# Fitting a nanobody to the strands of a DUF4402 protein

How does a binder take hold of a site built mostly from β-strands? Backbone groups need hydrogen-bond partners, while the oily side chains between them need cover from water. That is the problem here, on a DUF4402 domain-containing protein from Bacteroidota.

Target sequence, possibly a single domain: MKLKCLFAVIMLLLAAQTFRAQGQDMMYVEILNPFNFGKVAVTGWSGSVSIQVANGNFNRLATGDVVLKDVGYYSPATIQISLDKRAKNYKLTQIVPPNQVTLTRQSGSQTITISNITYWPVPNYHLLKHNPLTIYLGGTIQLSDYLTNPGGIYNGTMALTIVYE

Starting nanobody: QVQLQESGGGLVQAGGSLRLSCAASGTTVSDNSMGWYRQAPGKEREFVAAILPNGNTLYADSVKGRFTISRDNAKNTVYLQMNSLKPEDTAVYYCAVLTITIGARNPQFYWGQGTQVTVSS

Modelled complex:
């Protein structure tokens, strides 16, 4: 029996954006790093890869028929929230990620779905003019085979609900 | 261009009810998390309620059980049903979009002009 090893590097690109609330100064959201699930192999029928973020630590875990490869890097998605120099300070009290996000492969029509989206650090935060907030996002992808879930770069958007005061 | 227009505020006696409306244009309420905030004179703005695209709701502890957020997708309108009103609920109430979309180019963060709610004792 030969192990069928498929190496996949999955990167999810999210664009930086600027937004403004009426009667308030600007808040910027930048993406510092995309999700990078690193190199993995599917040795049978299916499994998952998770990037977990907790207490300033990042872990990559696999389930089922997925084997993690140590060659190369992995990372959580990393976003930075900052304020315009003329903004007032905010208190961010909740961040609610979506249940899942489906992203499309840059060089094809294949999709991949991220679920169990988590983040660190958890609120409350005081977002100050000269003290940007860095948030790390974790998540899980399901993998079945190379033809269904080829490696590569997947693009899309993620909608976060932000409760701020 | 996104616009949010609140209505339905007014003067009401303690224990009474009001229903606030937020008519949206330039965005679709069912595609966003929509919410209500309030600001009383001399106080910081506080969160009241939100409704997410999947229909799930969030409430501040101070209003749970008394206020209900809802939406009518056909009218592109969000509602706040306020029951058992207290003098402490006196404030200007604002409708807001609470979604930021990472990966999109357009701003996502909007407020309405506000509607006054006054609860007399």
């Amino acid at each position: 029996m030969k192990l069928k090893c498929l190496f996949a590097v999955i990167m999810l690109l999210l664009a930086a954006q600027t937004f403004r609330a009426q009667g308030q100064d600007m808040m910027y959201v930048e993406i510092l790093n995309p999700f990078n699930f690193g190199k993995v192999a599917v040795t049978g029928w299916s499994g998952s890869v998770s990037i977990q973020v907790a207490n300033g630590n990042f872990n990559r875990l696999a389930t089922g028929d997925v084997v993690l490869k140590d060659v190369g890097y992995y990372s959580p998605a990393t976003i930075q929230i900052s304020l315009d120099k003329r903004a007032k300070n905010y208190k961010l009290t909740q961040i609610v990620p979506p249940n899942q996000v489906t992203l499309t492969r840059q060089s094809g029509s294949q999709t991949i779905t991220i679920s169990n989206i988590t983040y660190w650090p958890v609120p409350n935060y005081h977002l100050l003019k000269h003290n940007p907030l860095t948030i790390y996002l974790g998540g899980t992808i399901q993998l079945s085979d190379y033809l269904t879930n080829p490696g590569g770069i997947y693009n899309g958007t993620m909608a976060l609900t932000i409760v701020y005061e | 261009q996104v616009q949010l227009q609140e209505s339905g505020g007014g003067l009401v006696q303690a224990g009474g009810s009001l229903r606030l409306s937020c008519a949206a244009s330039g965005t679709t309420v069912s595609d966003n998390s929509m919410g209500w905030y309030r600001q009383a004179p001399g106080k910081e703005r506080e969160f009241v309620a939100a409704i997410l695209p999947n229909g799930n709701t969030l409430y501040a502890d101070s209003v749970k059980g008394r206020f209900t957020i809802s939406r009518d997708n056909a009218k592109n309108t969000v509602y706040l049903q306020m029951n058992s009103l207290k003098p402490e609920d006196t404030a200007v109430y604002y409708c807001a979009v609470l979604t930021i979309t990472i990966g999109a180019r357009n701003p996502q963060f909007y407020w309405g002009q506000g509607t006054q709610v006054t609860v007399s004792s």

Numbering is sequential along each chain, not by an antibody scheme. All structures and outcomes are computed, and no experiment supports them.

At the start, the nanobody's CDR3 loop pairs backbone to backbone with target Met158, Leu160 and Ile162. Each trial changes the running best, initially this design.

## Trial 1

What happens with Ser33Tyr in CDR1 plus Ile102Trp and Gly103Gln in CDR3?

Result: The trio is predicted to be very harmful, and no reliable pose emerges. Originally, Ser33 hydrogen-bonds to target Thr161, Ile102 sits against target Leu14, Ile31, Ile79 and Leu160, and Gly103 bonds to the backbone of target Ala15. All three grow, so crowding is plausible, but none can be singled out.

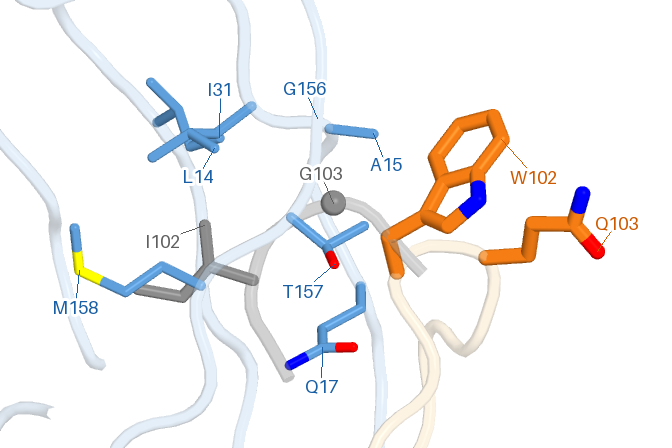
Ile102Trp and Gly103Gln, overlaid on the earlier pose near target Leu14, Ala15 and Ile31, with old side chains gray, new ones orange and target residues blue. Dashes in these pictures mark polar contacts in a single prediction; the discussion ignores those that don't recur across predictions.

## Trial 2

How does Phe109Val, later in CDR3, fare?

Result: It underperforms in silico. The phenylalanine ring lies against target Phe19, Arg20, Ala21 and Tyr164, whereas valine only grazes Gly23, Gln24 and Tyr164, probably for lack of reach. Binder Trp111 also loses its hydrogen bond to target Tyr164.

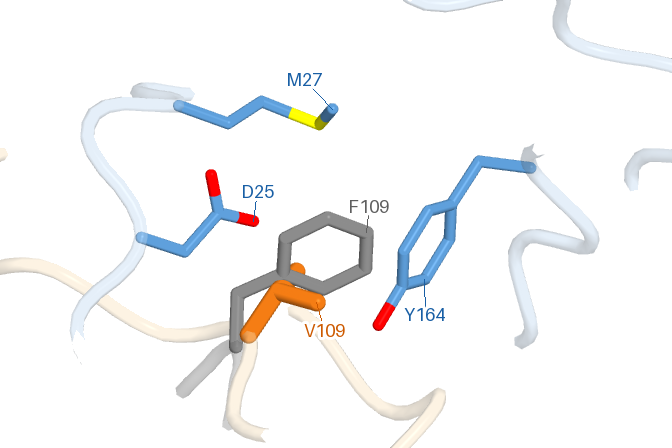
Phe109Val near target Asp25, Met27 and Tyr164, with the old binder overlaid on the new pose.

## Trial 3

What does Ser33Met do by itself?

Result: It is predicted to bind far worse, with no dependable pose. Methionine lacks the hydroxyl that serine offers target Thr161, and it needs more room.

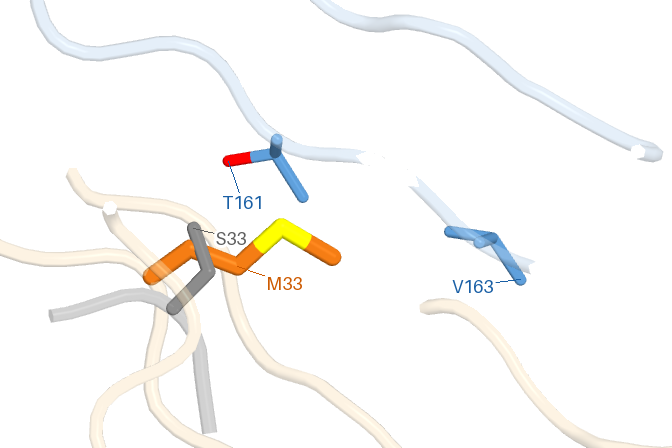
Ser33Met beside target Thr161 and Val163.

## Trial 4

Does Ile100Val, one carbon shorter in CDR3, matter?

Result: It is predicted to be harmless, though no gain. Valine keeps isoleucine's contacts with target Val29 and Ile162 and its backbone bond to Leu160, so that carbon seems dispensable. The starting design remains the running best.

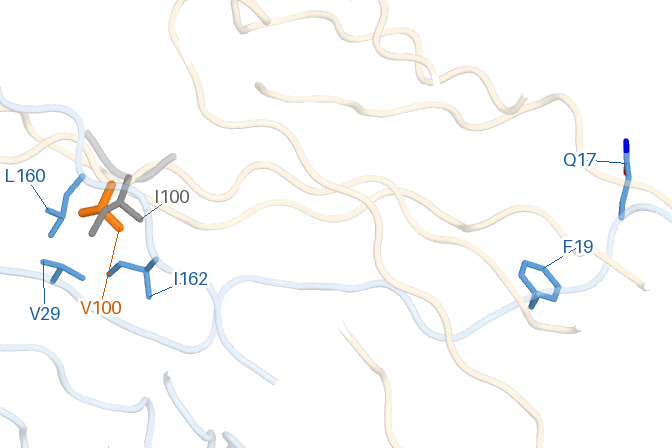
Ile100Val among target Val29, Leu160 and Ile162.

## Trial 5

What about a positive charge, with Phe109Arg?

Result: The design is about level by the score and is not kept. Arginine retains contact with target Ala21 and hydrogen-bonds to Tyr164, while binder Trp111 loses its own bond there. The new bond may offset the missing ring.

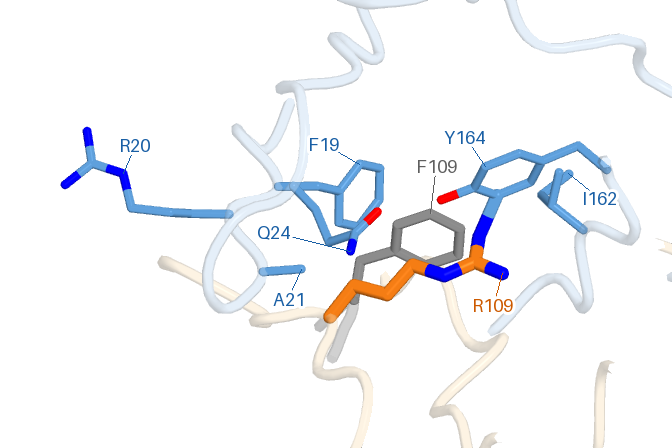
Phe109Arg near target Phe19, Ala21 and Tyr164.

## Trial 6

How does a branched side chain do, with Ser33Leu?

Result: It is predicted to destabilize the complex severely, and no convincing pose remains. Like methionine, leucine adds bulk and cannot replace serine's hydrogen bond to target Thr161.

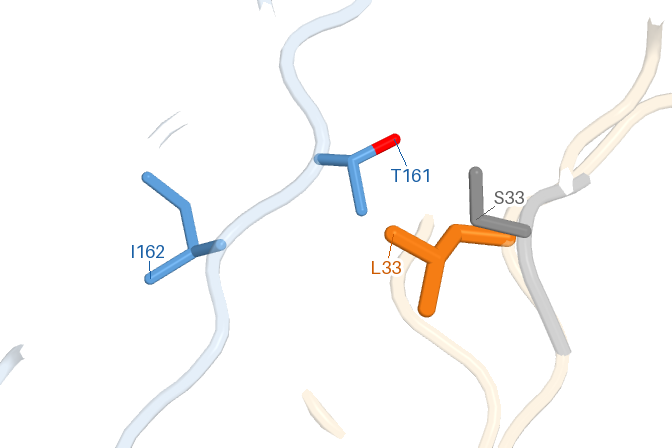
Ser33Leu overlaid on the earlier pose beside target Thr161 and Ile162.

## Trial 7

What follows from Asn106Phe in CDR3?

Result: The variant is far inferior by the score and cannot be placed with confidence. Asparagine merely brushes target Gln17 and Thr18, so lost contacts do not explain this. A large, oily ring may disturb the loop's shape.

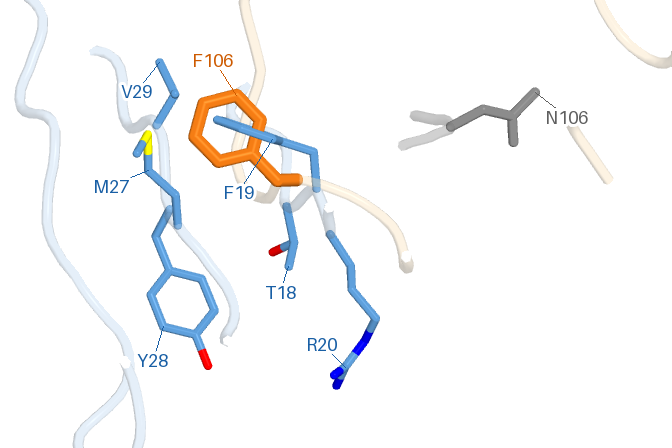
Asn106Phe overlaid on the earlier pose near target Thr18, Phe19 and Met27.

## Trial 8

How do Ser33Leu, Ile100Phe and Ala104Thr act together?

Result: They underperform badly in silico, with no trustworthy pose. Binder Ala104 has only glancing contact with the target, whereas Ser33 and Ile100 meet its strands directly. Ser33Leu alone has the same effect, so we learn little about the other two.

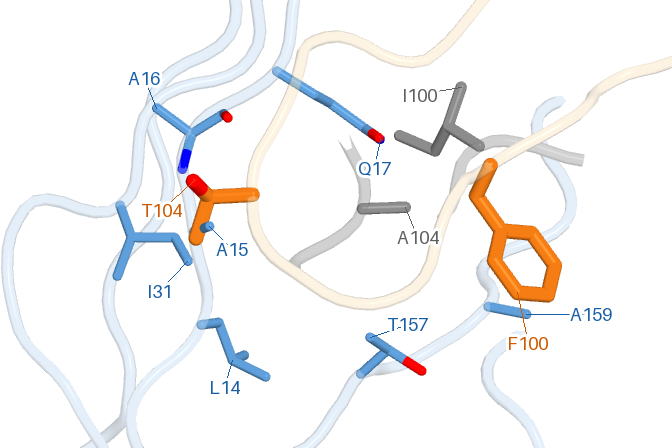
Ile100Phe and Ala104Thr overlaid on the earlier pose near target Ala16, Gln17 and Thr157.

## Trial 9

What does the long, polar side chain of Ser33Arg do?

Result: Predicted binding is far worse, again without a reliable pose. Arginine can donate hydrogen bonds yet fares like the oily replacements, which suggests that space beside target Thr161 is tight.

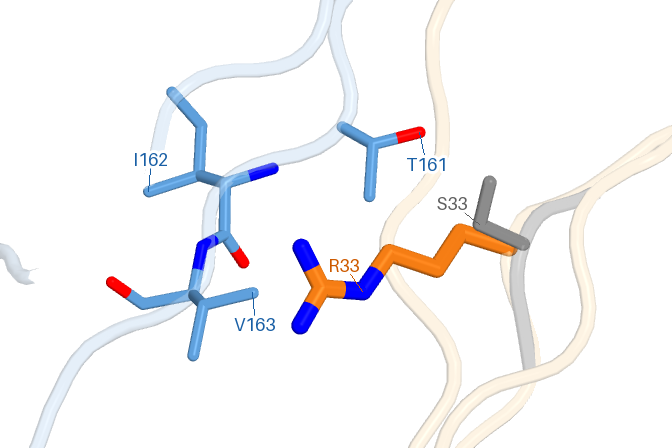
Ser33Arg overlaid on the earlier pose beside target Thr161, Ile162 and Val163.

## Trial 10

And a negative charge, with Phe109Glu?

Result: This change is predicted to be harmful. Glutamate rests on target Ala21 and Gln22, giving up the ring's contact with Tyr164, and binder Trp111 loses its bond to that tyrosine. Unlike arginine, glutamate supplies no replacement bond, which may explain the difference.

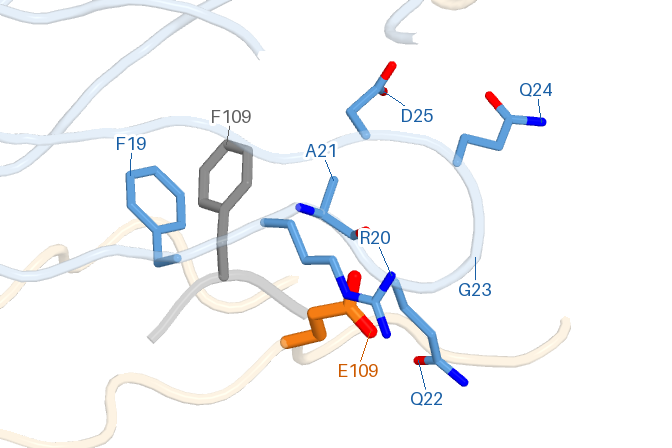
Phe109Glu near target Arg20, Ala21 and Gln22.

## Trial 11

Does moving a branch point, with Ile100Leu, make a difference?

Result: The variant outperforms in silico and becomes the running best. Leucine keeps the contacts with target Val29, Leu160 and Ile162 and also reaches Ile81. Branching farther from the backbone probably suits this oily pocket. Elsewhere, binder Leu52 gains contact with target Thr161, while binder Thr99, Thr101 and Gly103 lose contacts.

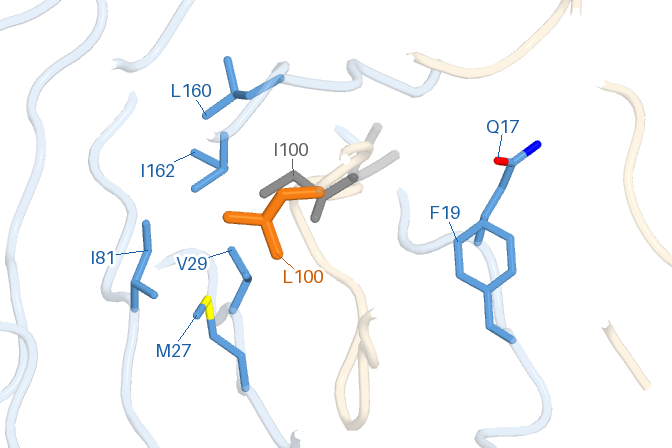
Ile100Leu among target Val29, Ile81 and Ile162.

## Trial 12

On this background, what does Phe109Leu do?

Result: It is predicted to bind far worse, and the pose becomes uncertain. In the running best, Phe109 lies against target Met27 and Tyr164. Leucine is also hydrophobic, but may not replace the flat ring with the loop as it stands.

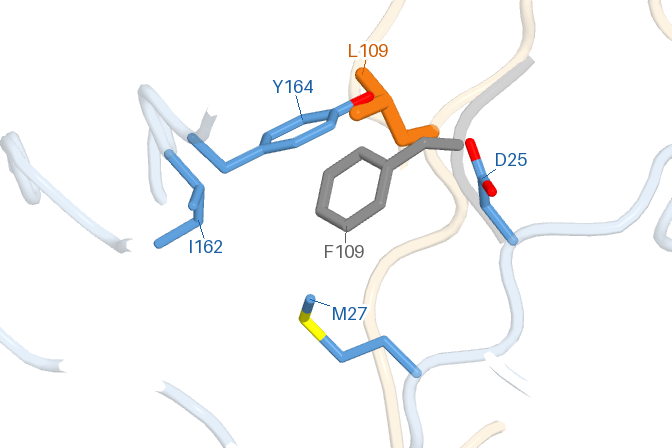
Phe109Leu overlaid on the earlier pose near target Met27, Ile162 and Tyr164.

## Trial 13

What comes of Leu98Phe, Gly103Ile and Phe109Met, all in CDR3?

Result: The set is predicted to destabilize the complex greatly, leaving no credible pose. Beforehand, Leu98 pairs with the backbone of target Ile162, Gly103 skims target Val29 and Ile31, and Phe109 covers target Met27 and Tyr164. Added bulk, lost glycine flexibility or the missing ring could each be responsible.

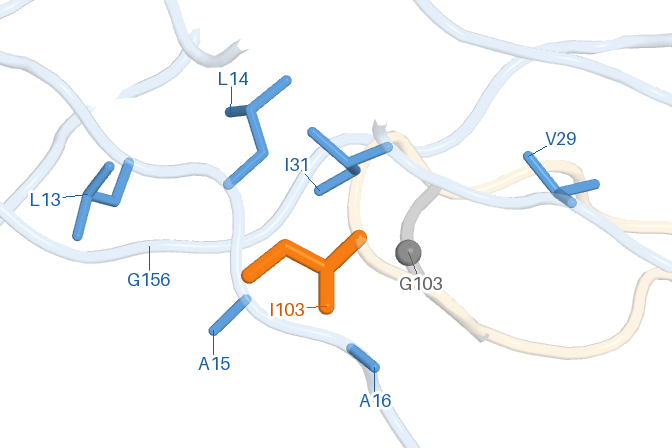
Gly103Ile overlaid on the earlier pose near target Ala15, Val29 and Ile31.

## Trial 14

How does an aromatic ring fare, with Leu100Tyr?

Result: It is far inferior by the score, with no dependable pose. Leucine nestles among target Val29, Ile81 and Ile162, where tyrosine is probably too large and its hydroxyl would be costly to bury.

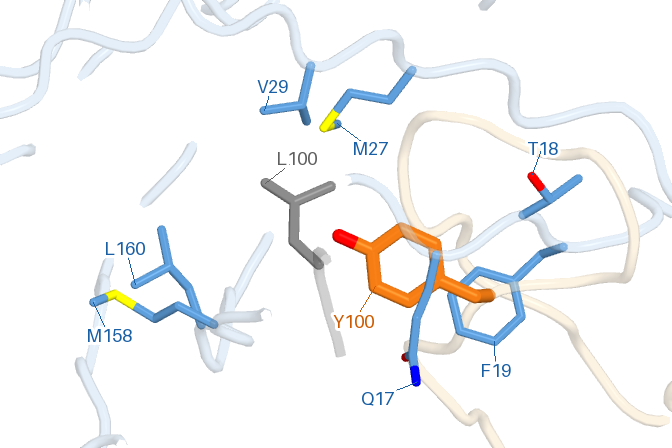
Leu100Tyr overlaid on the earlier pose near target Met27, Val29 and Leu160.

## Trial 15

What does Val97Thr do at the base of CDR3?

Result: It is predicted to be helpful and joins the running best. Valine makes no lasting target contact, whereas threonine's backbone hydrogen-bonds to target Tyr164. Binder Leu98 now lies against target Ile162 and Val163, and binder Trp111 bonds to Tyr164, though binder Ile102 leaves target Leu14. Since the new bond at 97 uses the backbone, the hydroxyl probably acts indirectly, by settling the loop.

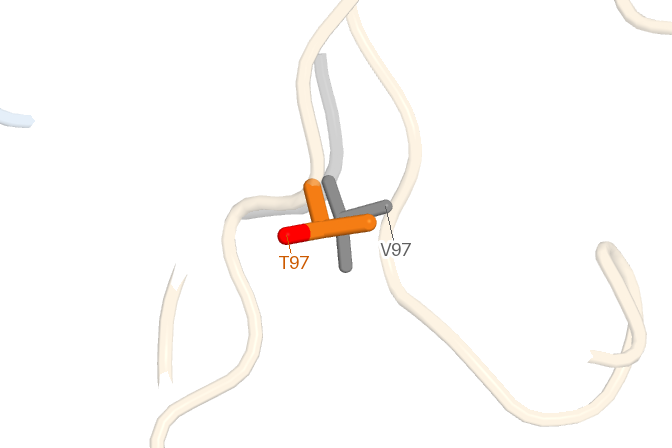
Val97Thr, with no target residue close enough to be drawn.

## Trial 16

What happens when Pro107Ala, Gln108Tyr and Phe109Leu arrive together?

Result: They are predicted to stabilize the complex, and all three enter the running best. Pro107 makes no lasting contact, but Ala107 pairs with the backbone of target Met27; alanine has the amide hydrogen that proline lacks. Tyr108 rests on target Met26, where glutamine only grazed Asp25 and Met27. Leu109 gives up the ring's contact with target Ile162, keeps Met27 and Tyr164, adds Tyr90 and pairs with the backbone of Asp25.

The loop seems to gain a second stretch of strand pairing. Binder Val2 and Leu4 also bond to target Gln22, while binder Trp111 leaves Tyr164. No single change can take the credit, but Phe109Leu was harmful alone in trial 12, so its effect appears to depend on context.

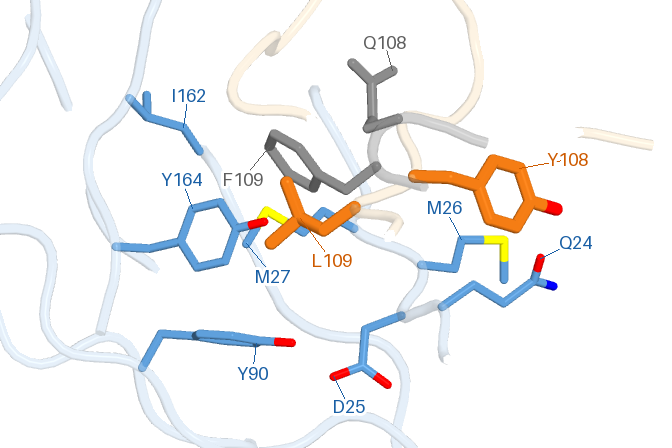
Gln108Tyr and Phe109Leu near target Asp25, Met26, Met27, Tyr90 and Tyr164.

## Trial 17

How does the combination of Leu100Ile, Ala107Pro and Leu109Gln compare?

Result: It underperforms in silico, and the pose shifts. Ile100 no longer reaches target Ile81. Pro107 touches target Phe19, and Gln109 hydrogen-bonds to target Tyr164, but their backbone bonds to Met27 and Asp25 disappear. So do the bonds from binder Val2, Leu4 and Thr97. Lost strand pairing is a plausible cause, though the changes are not separated.

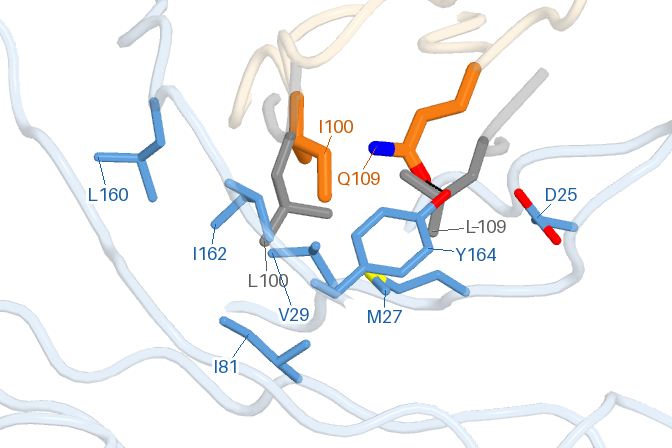
Leu100Ile and Leu109Gln near target Met27, Val29, Ile81 and Tyr164.

## Trial 18

What does an unbranched side chain do, with Ile102Met?

Result: It is predicted to bind worse. Methionine keeps the backbone bond to target Met158 and most of the packing, but trades target Ile31 for Leu137, and binder Thr101 leaves target Thr157. The stiffer isoleucine may fit this hollow better.

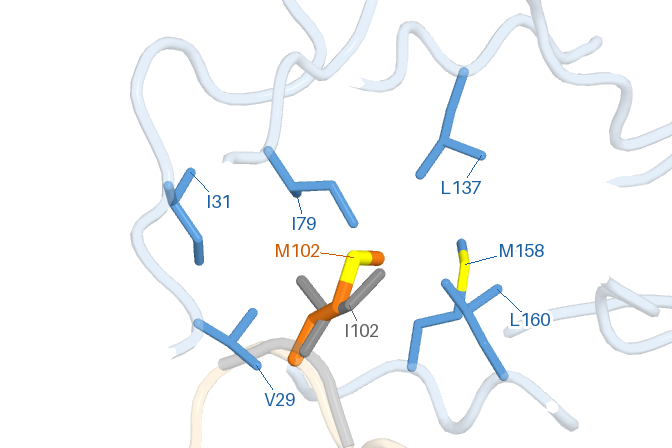
Ile102Met among target Ile31, Ile79, Leu137 and Leu160.

## What the target wants

The best design overall comes from trial 16 and carries Val97Thr, Ile100Leu, Pro107Ala, Gln108Tyr and Phe109Leu. It is predicted to bind far better than the start, with a confidently modelled interface.

Final nanobody: QVQLQESGGGLVQAGGSLRLSCAASGTTVSDNSMGWYRQAPGKEREFVAAILPNGNTLYADSVKGRFTISRDNAKNTVYLQMNSLKPEDTAVYYCATLTLTIGARNAYLYWGQGTQVTVSS

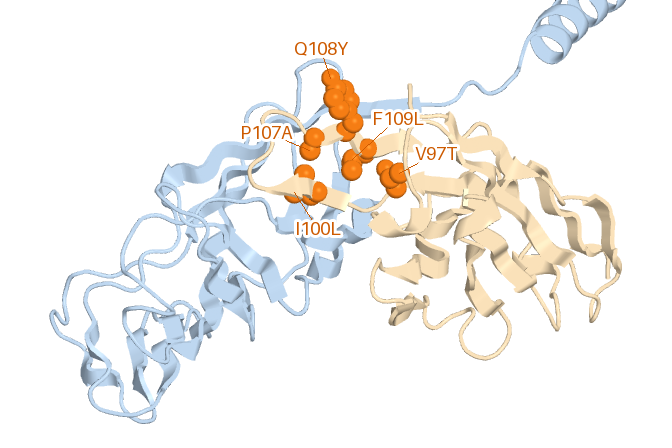
The whole final complex, with the target pale blue, the binder pale orange and side chains that differ from the start as orange spheres.

The predictions favor a CDR3 that pairs with two target strands: binder positions 98, 100 and 102 with target Ile162, Leu160 and Met158, and binder positions 107 and 109 with target Met27 and Asp25. Medium-sized aliphatic side chains suit the hydrophobic patch, with leucine preferred at 100 and isoleucine at 102. Threonine is favored at 97, and Ala107, Tyr108 and Leu109 are supported only as a set. Outside CDR3, binder Ser33 meets target Thr161, while framework Tyr37 and Phe47 cover target Val163 to Glu165.

The predictions argue against enlarging binder Ser33, putting tyrosine at 100 or phenylalanine at 106, and swapping Phe109 alone for valine, leucine or glutamate. They favor keeping the paired backbone free to bond, with side chains sized to the space beside it.